The starting design is a 67-residue minibinder that lays its second helix across its target, a Bacteroidota protein annotated as containing a cytochrome oxidase subunit II transmembrane region profile domain. Binding has not been measured; every structure and outcome here is a computed prediction.

Target sequence: MEFIFRASPAILYSFLTTPSTLIRWFCDEVDIENDVYTFSWDGAEEVAELIDDIEEERLKFQWEDADDNEYLEYKMYKSDVTNETVLEIIDWCDDDEAEEQKDLWETQINKLRIECGG

Starting binder sequence: QHLKNTPEEAQAKLDGYTAAHAFYRREYEAAGYEDKAILRILRSLQRRIRMLRQYLFMHRQQAKEQQ

Co-folded model of the target and the binder:
């Protein structure tokens, strides 16, 4: 899935990796130790490891107890044509989950866009 | 607004998936942590649980903004 932002890749990278910004659009709480992110929603924790981190270009999170090919990946780049930022989201799911996952990402990204200024 | 469930429907699904996860976790343990079919069920349930928790978070954010 791809989404368009006016915010820079640097701003998006910060909002995707920093506890103080993540809690504005993604989760109730998050703690980071040695590249391990412990997210919390309503007191329930989900753990992911940040296994690929290229500042302002791409991030890859691997959920605890998931197969190696089940990960959440973000890619960021400036459009050659419009100078807007493209955020590509690669999130693994079963085929029968895909429409619900798409709807959730659209809702979450709308909130992210508001919080980061575009 | 394109989310398909009401918050009440999403919470009911979350409760059901959480109970199913607890059941299959006990079955996985009883099988000695070696049954890959049960492991796949557990991973699928965890993914659904995570998505529902995220959906409910977004609903709480929307309700907060309407105060």
């Amino acid at each position: 899935m791809e989404f368009i932002f006016r915010a820079s890749p640097a701003i998006l990278y910060s909002f995707l990796t920093t506890p103080s910004t993540l809690i504005r659009w993604f989760c109730d709480e998050v703690d980071i130790e040695n590249d391990v992110y412990t997210f919390s929603w309503d007191g329930a924790e989900e753990v992911a490891e940040l296994i690929d981190d290229i500042e302002e270009e791409r991030l890859k999170f691997q959920w605890e107890d998931a197969d190696d090919n089940e990960y959440l990946e973000y890619k960021m780049y400036k459009s050659d044509v419009t100078n807007e930022t493209v955020l590509e989201i690669i999130d693994w799911c079963d085929d029968d989950e895909a429409e619900e996952q798409k709807d959730l990402w659209e809702t979450q990204i709308n909130k992210l866009r508001i919080e980061c200024g575009g | 607004q394109h989310l398909k469930n009401t918050p009440e429907e999403a919470q009911a699904k979350l409760d059901g998936y959480t109970a199913a996860h607890a059941f299959y976790r006990r079955e996985y343990e009883a099988a000695g942590y070696e049954d890959k079919a049960i492991l796949r069920i557990l991973r699928s349930l965890q993914r659904r649980i995570r998505m529902l928790r995220q959906y409910l978070f977004m609903h709480r954010q929307q309700a907060k903004e309407q105060q």

The helix's arginines face acidic target residues, while binder Q54 and F57 lie against the target's W41. The binder's N-terminal loop reaches a target helix at E99 and T107. All substitutions are in the binder, and each variant is compared with the reference, the best design so far.

Binder R47 forms salt bridges with target E70, D94 and E97, and R60 with target D28. Is the target predicted to be bound less tightly after R47E and R60Y?

Result: Yes, far less tightly, and the binder cannot be placed reliably. A glutamate among acids probably meets repulsion, though losing R60 may also matter.

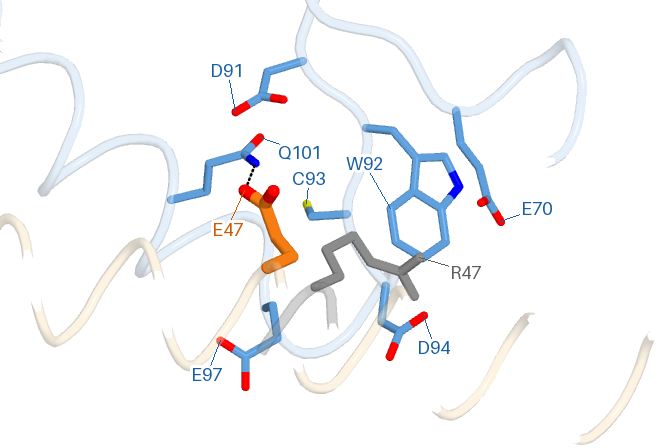
R47E, with the old side chain gray, the new one orange, and target residues including E70, D94 and E97 blue. Here and below, any dashes link polar atoms that lie close in one sampled model; the description keeps to bonds found in a majority of the models.

Binder H2 has no stable partner, while Q54 touches target W41 and L104 and hydrogen-bonds to Q108. Do H2R and Q54R improve predicted binding?

Result: No, they are roughly neutral. R54 adds contacts with target F26 and W105 and a salt bridge to D91, but the cost of burying a charge may offset them.

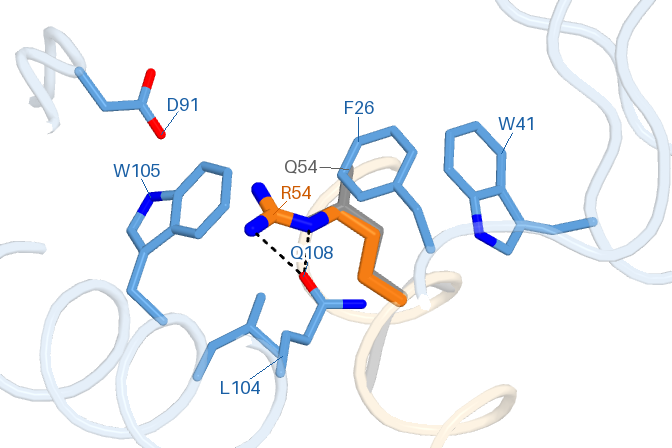
Q54R among target F26, W41, D91 and W105.

Binder R50 lies against target W63 and pairs with E46. Is R50M expected to hurt binding?

Result: Yes, predicted binding suffers. Methionine still touches both target residues and reaches W41, so the lost salt bridge is the likely cause.

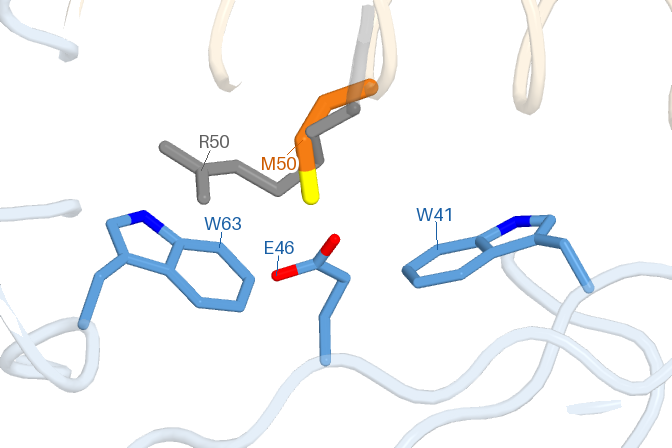
R50M beside target W41, E46 and W63.

Binder R43 touches target A66 and pairs with D67, while Q61 grazes target I23 and K111. Is the variant with R43W and Q61I worth pursuing?

Result: Yes, it is predicted to bind better and becomes the reference. W43 covers the target loop from D65 to D67, and I61 rests against target K111. Both plausibly bury more nonpolar surface, but their effects cannot be separated.

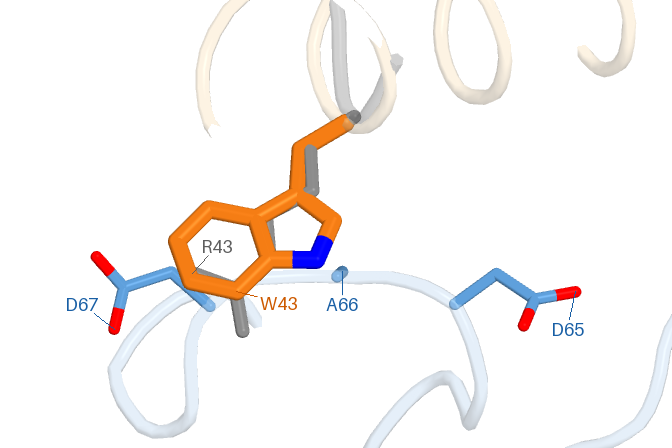
R43W at target D65, A66 and D67.

Binder R47 pairs with target E70, D94 and E97, and R50 with target E46. Do R47K and R50Y weaken or strengthen modelled binding?

Result: They weaken it greatly, leaving no dependable model of the complex. Lysine keeps its position's charge, but tyrosine cannot form a salt bridge, which may explain part of the drop.

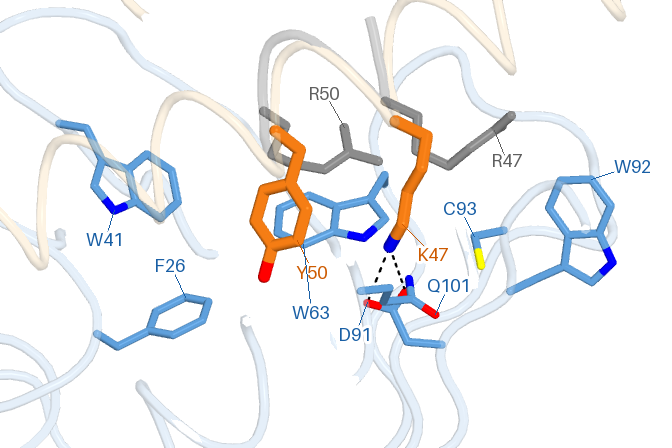
R47K and R50Y with target W41, W63 and W92.

Binder Q54 touches target F26, W41, L104 and Q108, while Y55 touches target L104 and hydrogen-bonds to D103. Which is predicted to bind more tightly, the variant with Q54R and Y55F or the reference?

Result: Neither; they look equivalent. R54 again reaches target D91 and W105, while F55 loses the hydrogen bond and only brushes target L104. Gains and losses may cancel.

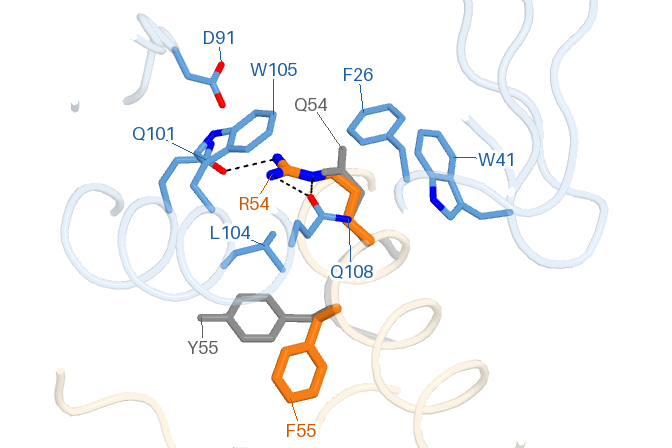
Q54R and Y55F near target D91, L104, W105 and Q108.

Binder R50 still sits against target E46 and W63. Is the target expected to be bound less tightly after R50H?

Result: Yes, much less tightly, with no trustworthy placement of the binder. Histidine is shorter and mostly uncharged, so it probably cannot replace the salt bridge.

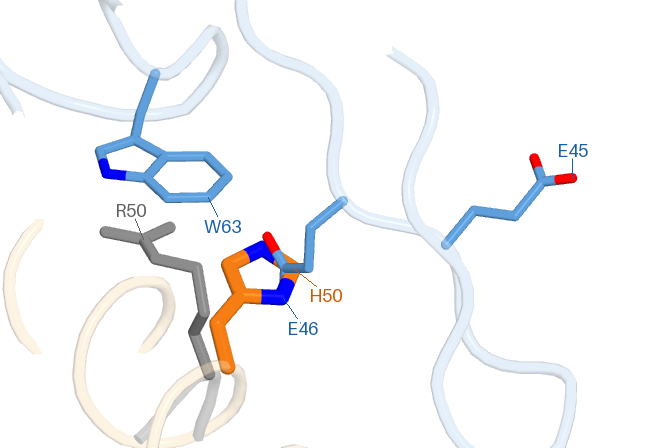
R50H laid onto the earlier design's pose, near target E45, E46 and W63.

Binder Q1 rests on target N110, and I61 on target K111. Do Q1I and I61H improve computed binding?

Result: No, they make it far worse. H61 hydrogen-bonds to target K111, but I1 only grazes target E100, and binder L3, K4 and N5 all lose contacts. A loosened loop or a more polar position 61 could be responsible.

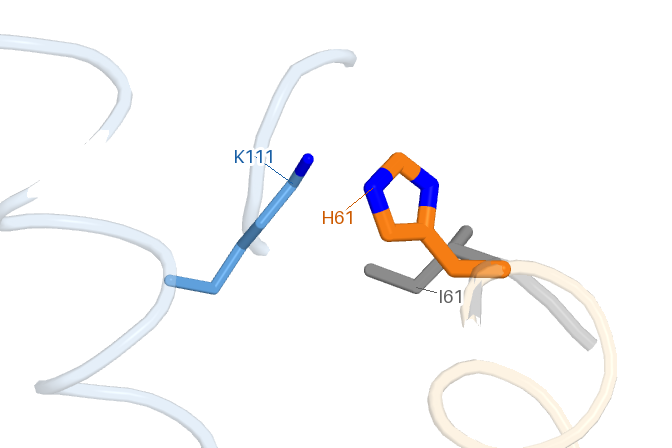
I61H beside target K111.

Binder R47 bridges target E70, D94 and E97, while I61 touches target K111. Are R47G and I61V expected to hurt binding?

Result: No, the pair is essentially neutral. G47 makes no lasting contact, but binder S44 and R48 pick up target D94, and V61 stays on target K111. The salt bridges of R47 appear dispensable, unless valine masks their loss.

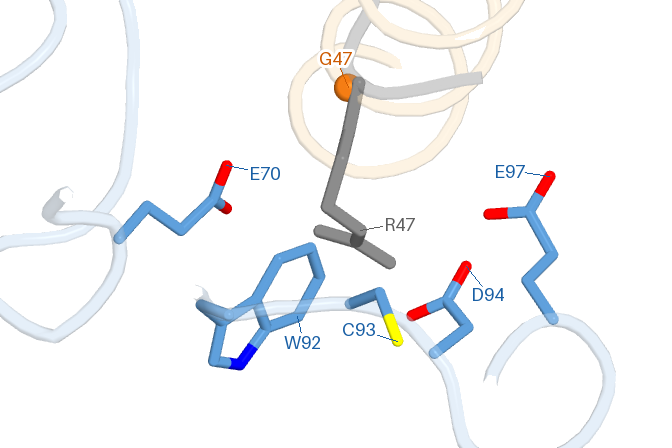
R47G facing target E70, D94 and E97.

Binder W43 covers target D65 to D67, and F57 spans target W25 to D28 and W41. Is the variant with W43R and F57K worth pursuing?

Result: No, it is predicted to bind worse. R43 and K57 form salt bridges with target D67 and D28, respectively, but contact with target W25 disappears. Exposed charge pairs seem a poor exchange for aromatic packing.

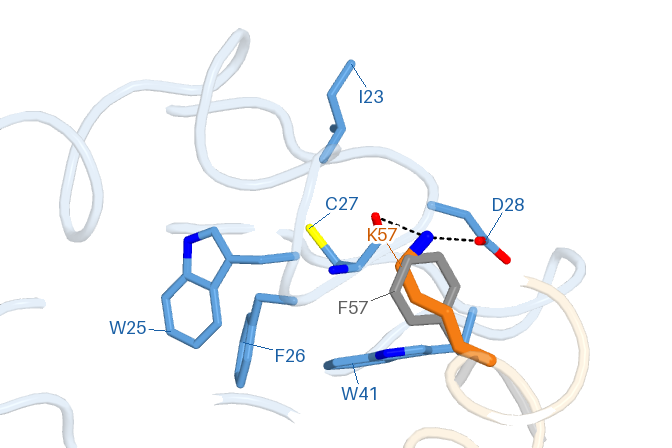
F57K among target W25, F26, C27, D28 and W41.

Binder Y55 hydrogen-bonds to target D103 and leans on L104. Does Y55M weaken or strengthen predicted binding?

Result: It strengthens it, and this variant becomes the reference. M55 settles against target E100 and L104, and binder L3 now reaches L104 too. A flexible nonpolar chain apparently fits well enough to outweigh the lost hydrogen bond.

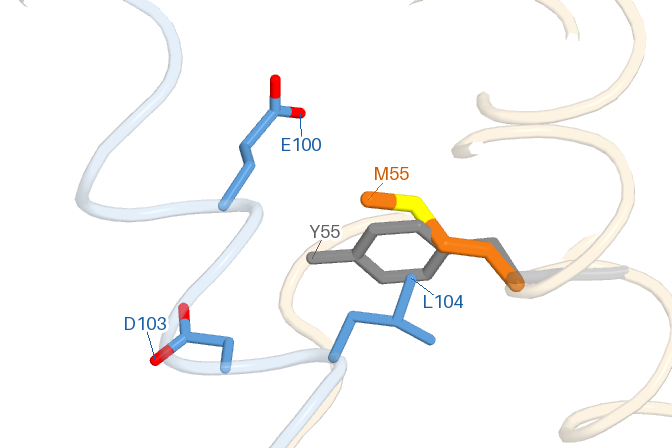
Y55M against target E100, D103 and L104.

Binder Q1 now skims target T107 and N110, and S44 hydrogen-bonds to target D94. Which is predicted to bind more tightly, the variant with Q1Y and S44H or the reference?

Result: The reference. Y1 touches target T107 and H44 keeps the hydrogen bond, but binder R47 loses target D94 and binder N5 loses target E100. The larger side chains may displace their neighbours, though the contacts give no clear cause.

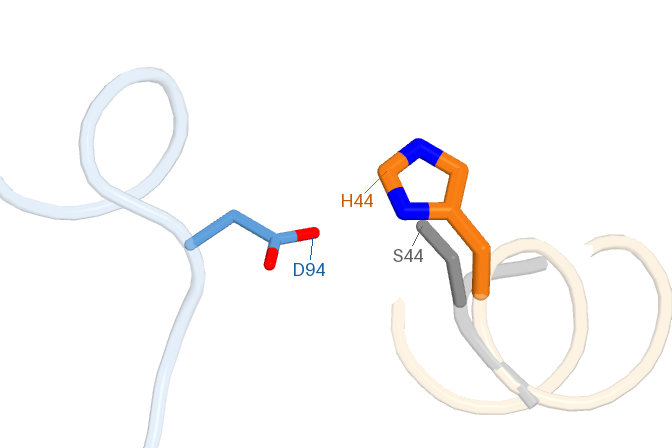
S44H beside target D94.

Binder R53 touches target W41 and A44 and pairs with E46, while M55 lies on target E100 and L104. Is the target predicted to be bound less tightly after R53Y and M55F?

Result: Yes, less tightly. Y53 keeps the packing without the salt bridge, and F55 scarcely reaches target L104. A rigid ring may fit position 55 less well than methionine, though either substitution could contribute.

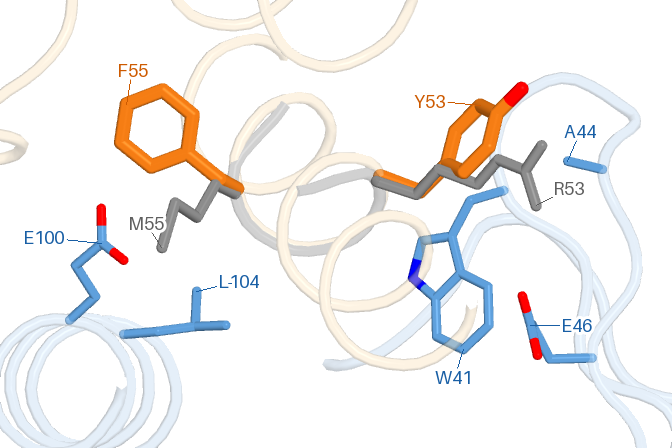
R53Y and M55F with target W41, A44, E46, E100 and L104.

Binder Q1 lightly touches target T107 and N110, while F57 covers target W25 to D28 and W41. Do Q1K and F57I improve modelled binding?

Result: No, they make it worse. K1 gains salt bridges to target D103 and E106, but I57 retains only target W41. Losing the ring's broad contact probably outweighs the new charge pairs.

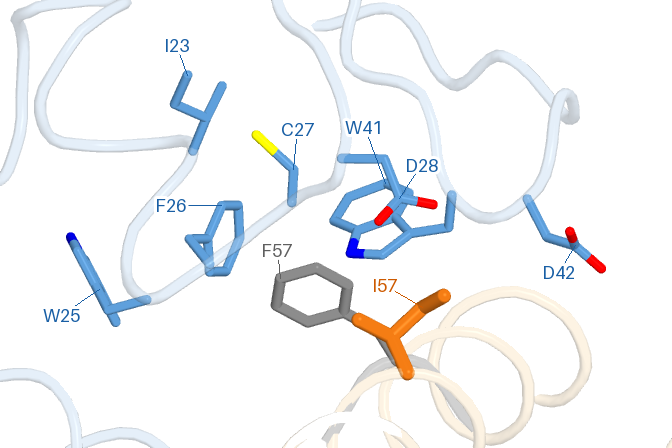
F57I near target W25, F26, D28 and W41.

Binder K4 pairs with target E99 and D103, and R53 with target E46. Are K4T and R53H expected to hurt binding?

Result: No, they are essentially neutral. T4 touches target E100 and hydrogen-bonds to D103, while H53 stays against target W41 and A44. The lost salt bridges seem to matter little, which points tentatively to M55F in the earlier pairing with R53Y.

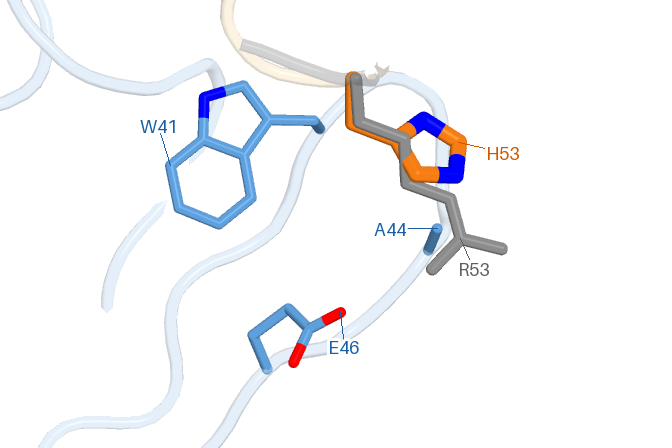
R53H beside target W41, A44 and E46.

Binder K13, on the first helix, pairs with target E100, and I61 touches target K111. Is the variant with K13H and I61V worth pursuing?

Result: Yes, it is predicted to bind better and becomes the reference. H13 has no persistent partner, V61 still touches target K111, and binder N5 loses its hydrogen bond to target E100. These contacts do not explain the gain.

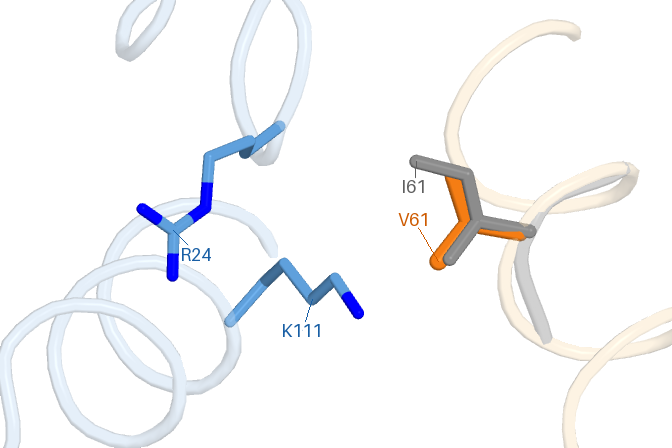
I61V with target R24 and K111.

Binder Q1 grazes target E106 and T107. Does Q1H weaken or strengthen predicted binding?

Result: Neither; it holds steady, and the reference stays. H1 touches the same residues just as lightly, probably too little to matter.

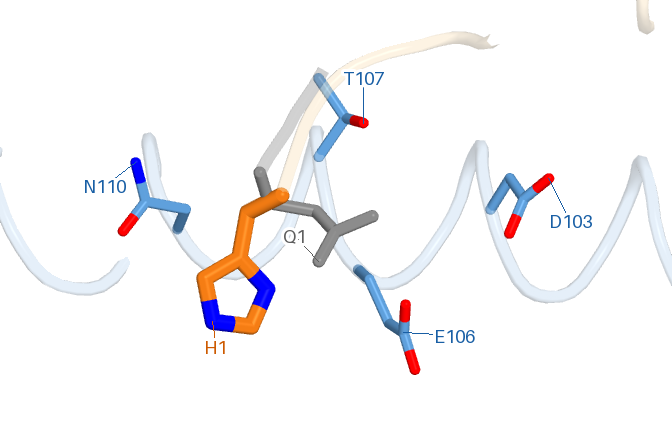
Q1H near target D103, E106, T107 and N110.

The best design overall carries K13H, R43W, Y55M and Q61V. It is predicted to bind far better than the start, with a confidently modelled interface.

Final binder sequence: QHLKNTPEEAQAHLDGYTAAHAFYRREYEAAGYEDKAILRILWSLQRRIRMLRQMLFMHRVQAKEQQ

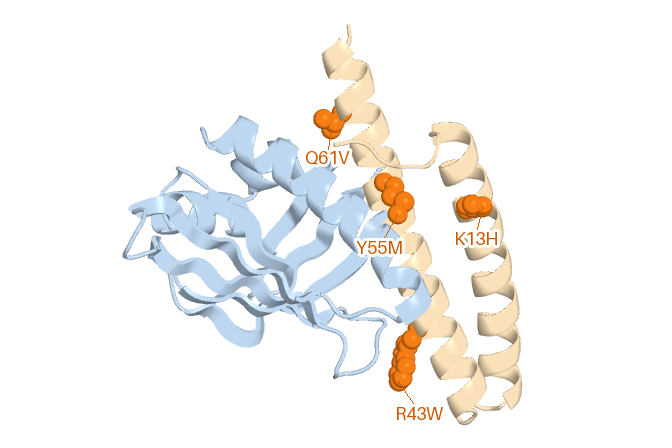
The final complex, with the target pale blue, the binder pale orange, and side chains that differ from the start as orange spheres.

The predictions favor a binder helix that combines a well-placed positive charge with close nonpolar packing. The clearest preferences are arginine at binder position 50, against target E46 and W63, and methionine at 55, against target E100 and L104. Paired substitutions also support phenylalanine at 57 on the target's aromatic patch, tryptophan at 43 on the target loop around A66, and valine or isoleucine at 61 against target K111. Histidine at 13 accompanies a gain, but its own part is unknown.

Binder positions 4, 47, 53 and 54 tolerate some change, and extra salt bridges do not reliably improve predicted binding. The predictions argue against replacing R50 and, less directly, against removing the ring at 57, placing a ring at 55, or pointing an acid from 47 into the target's acidic cluster.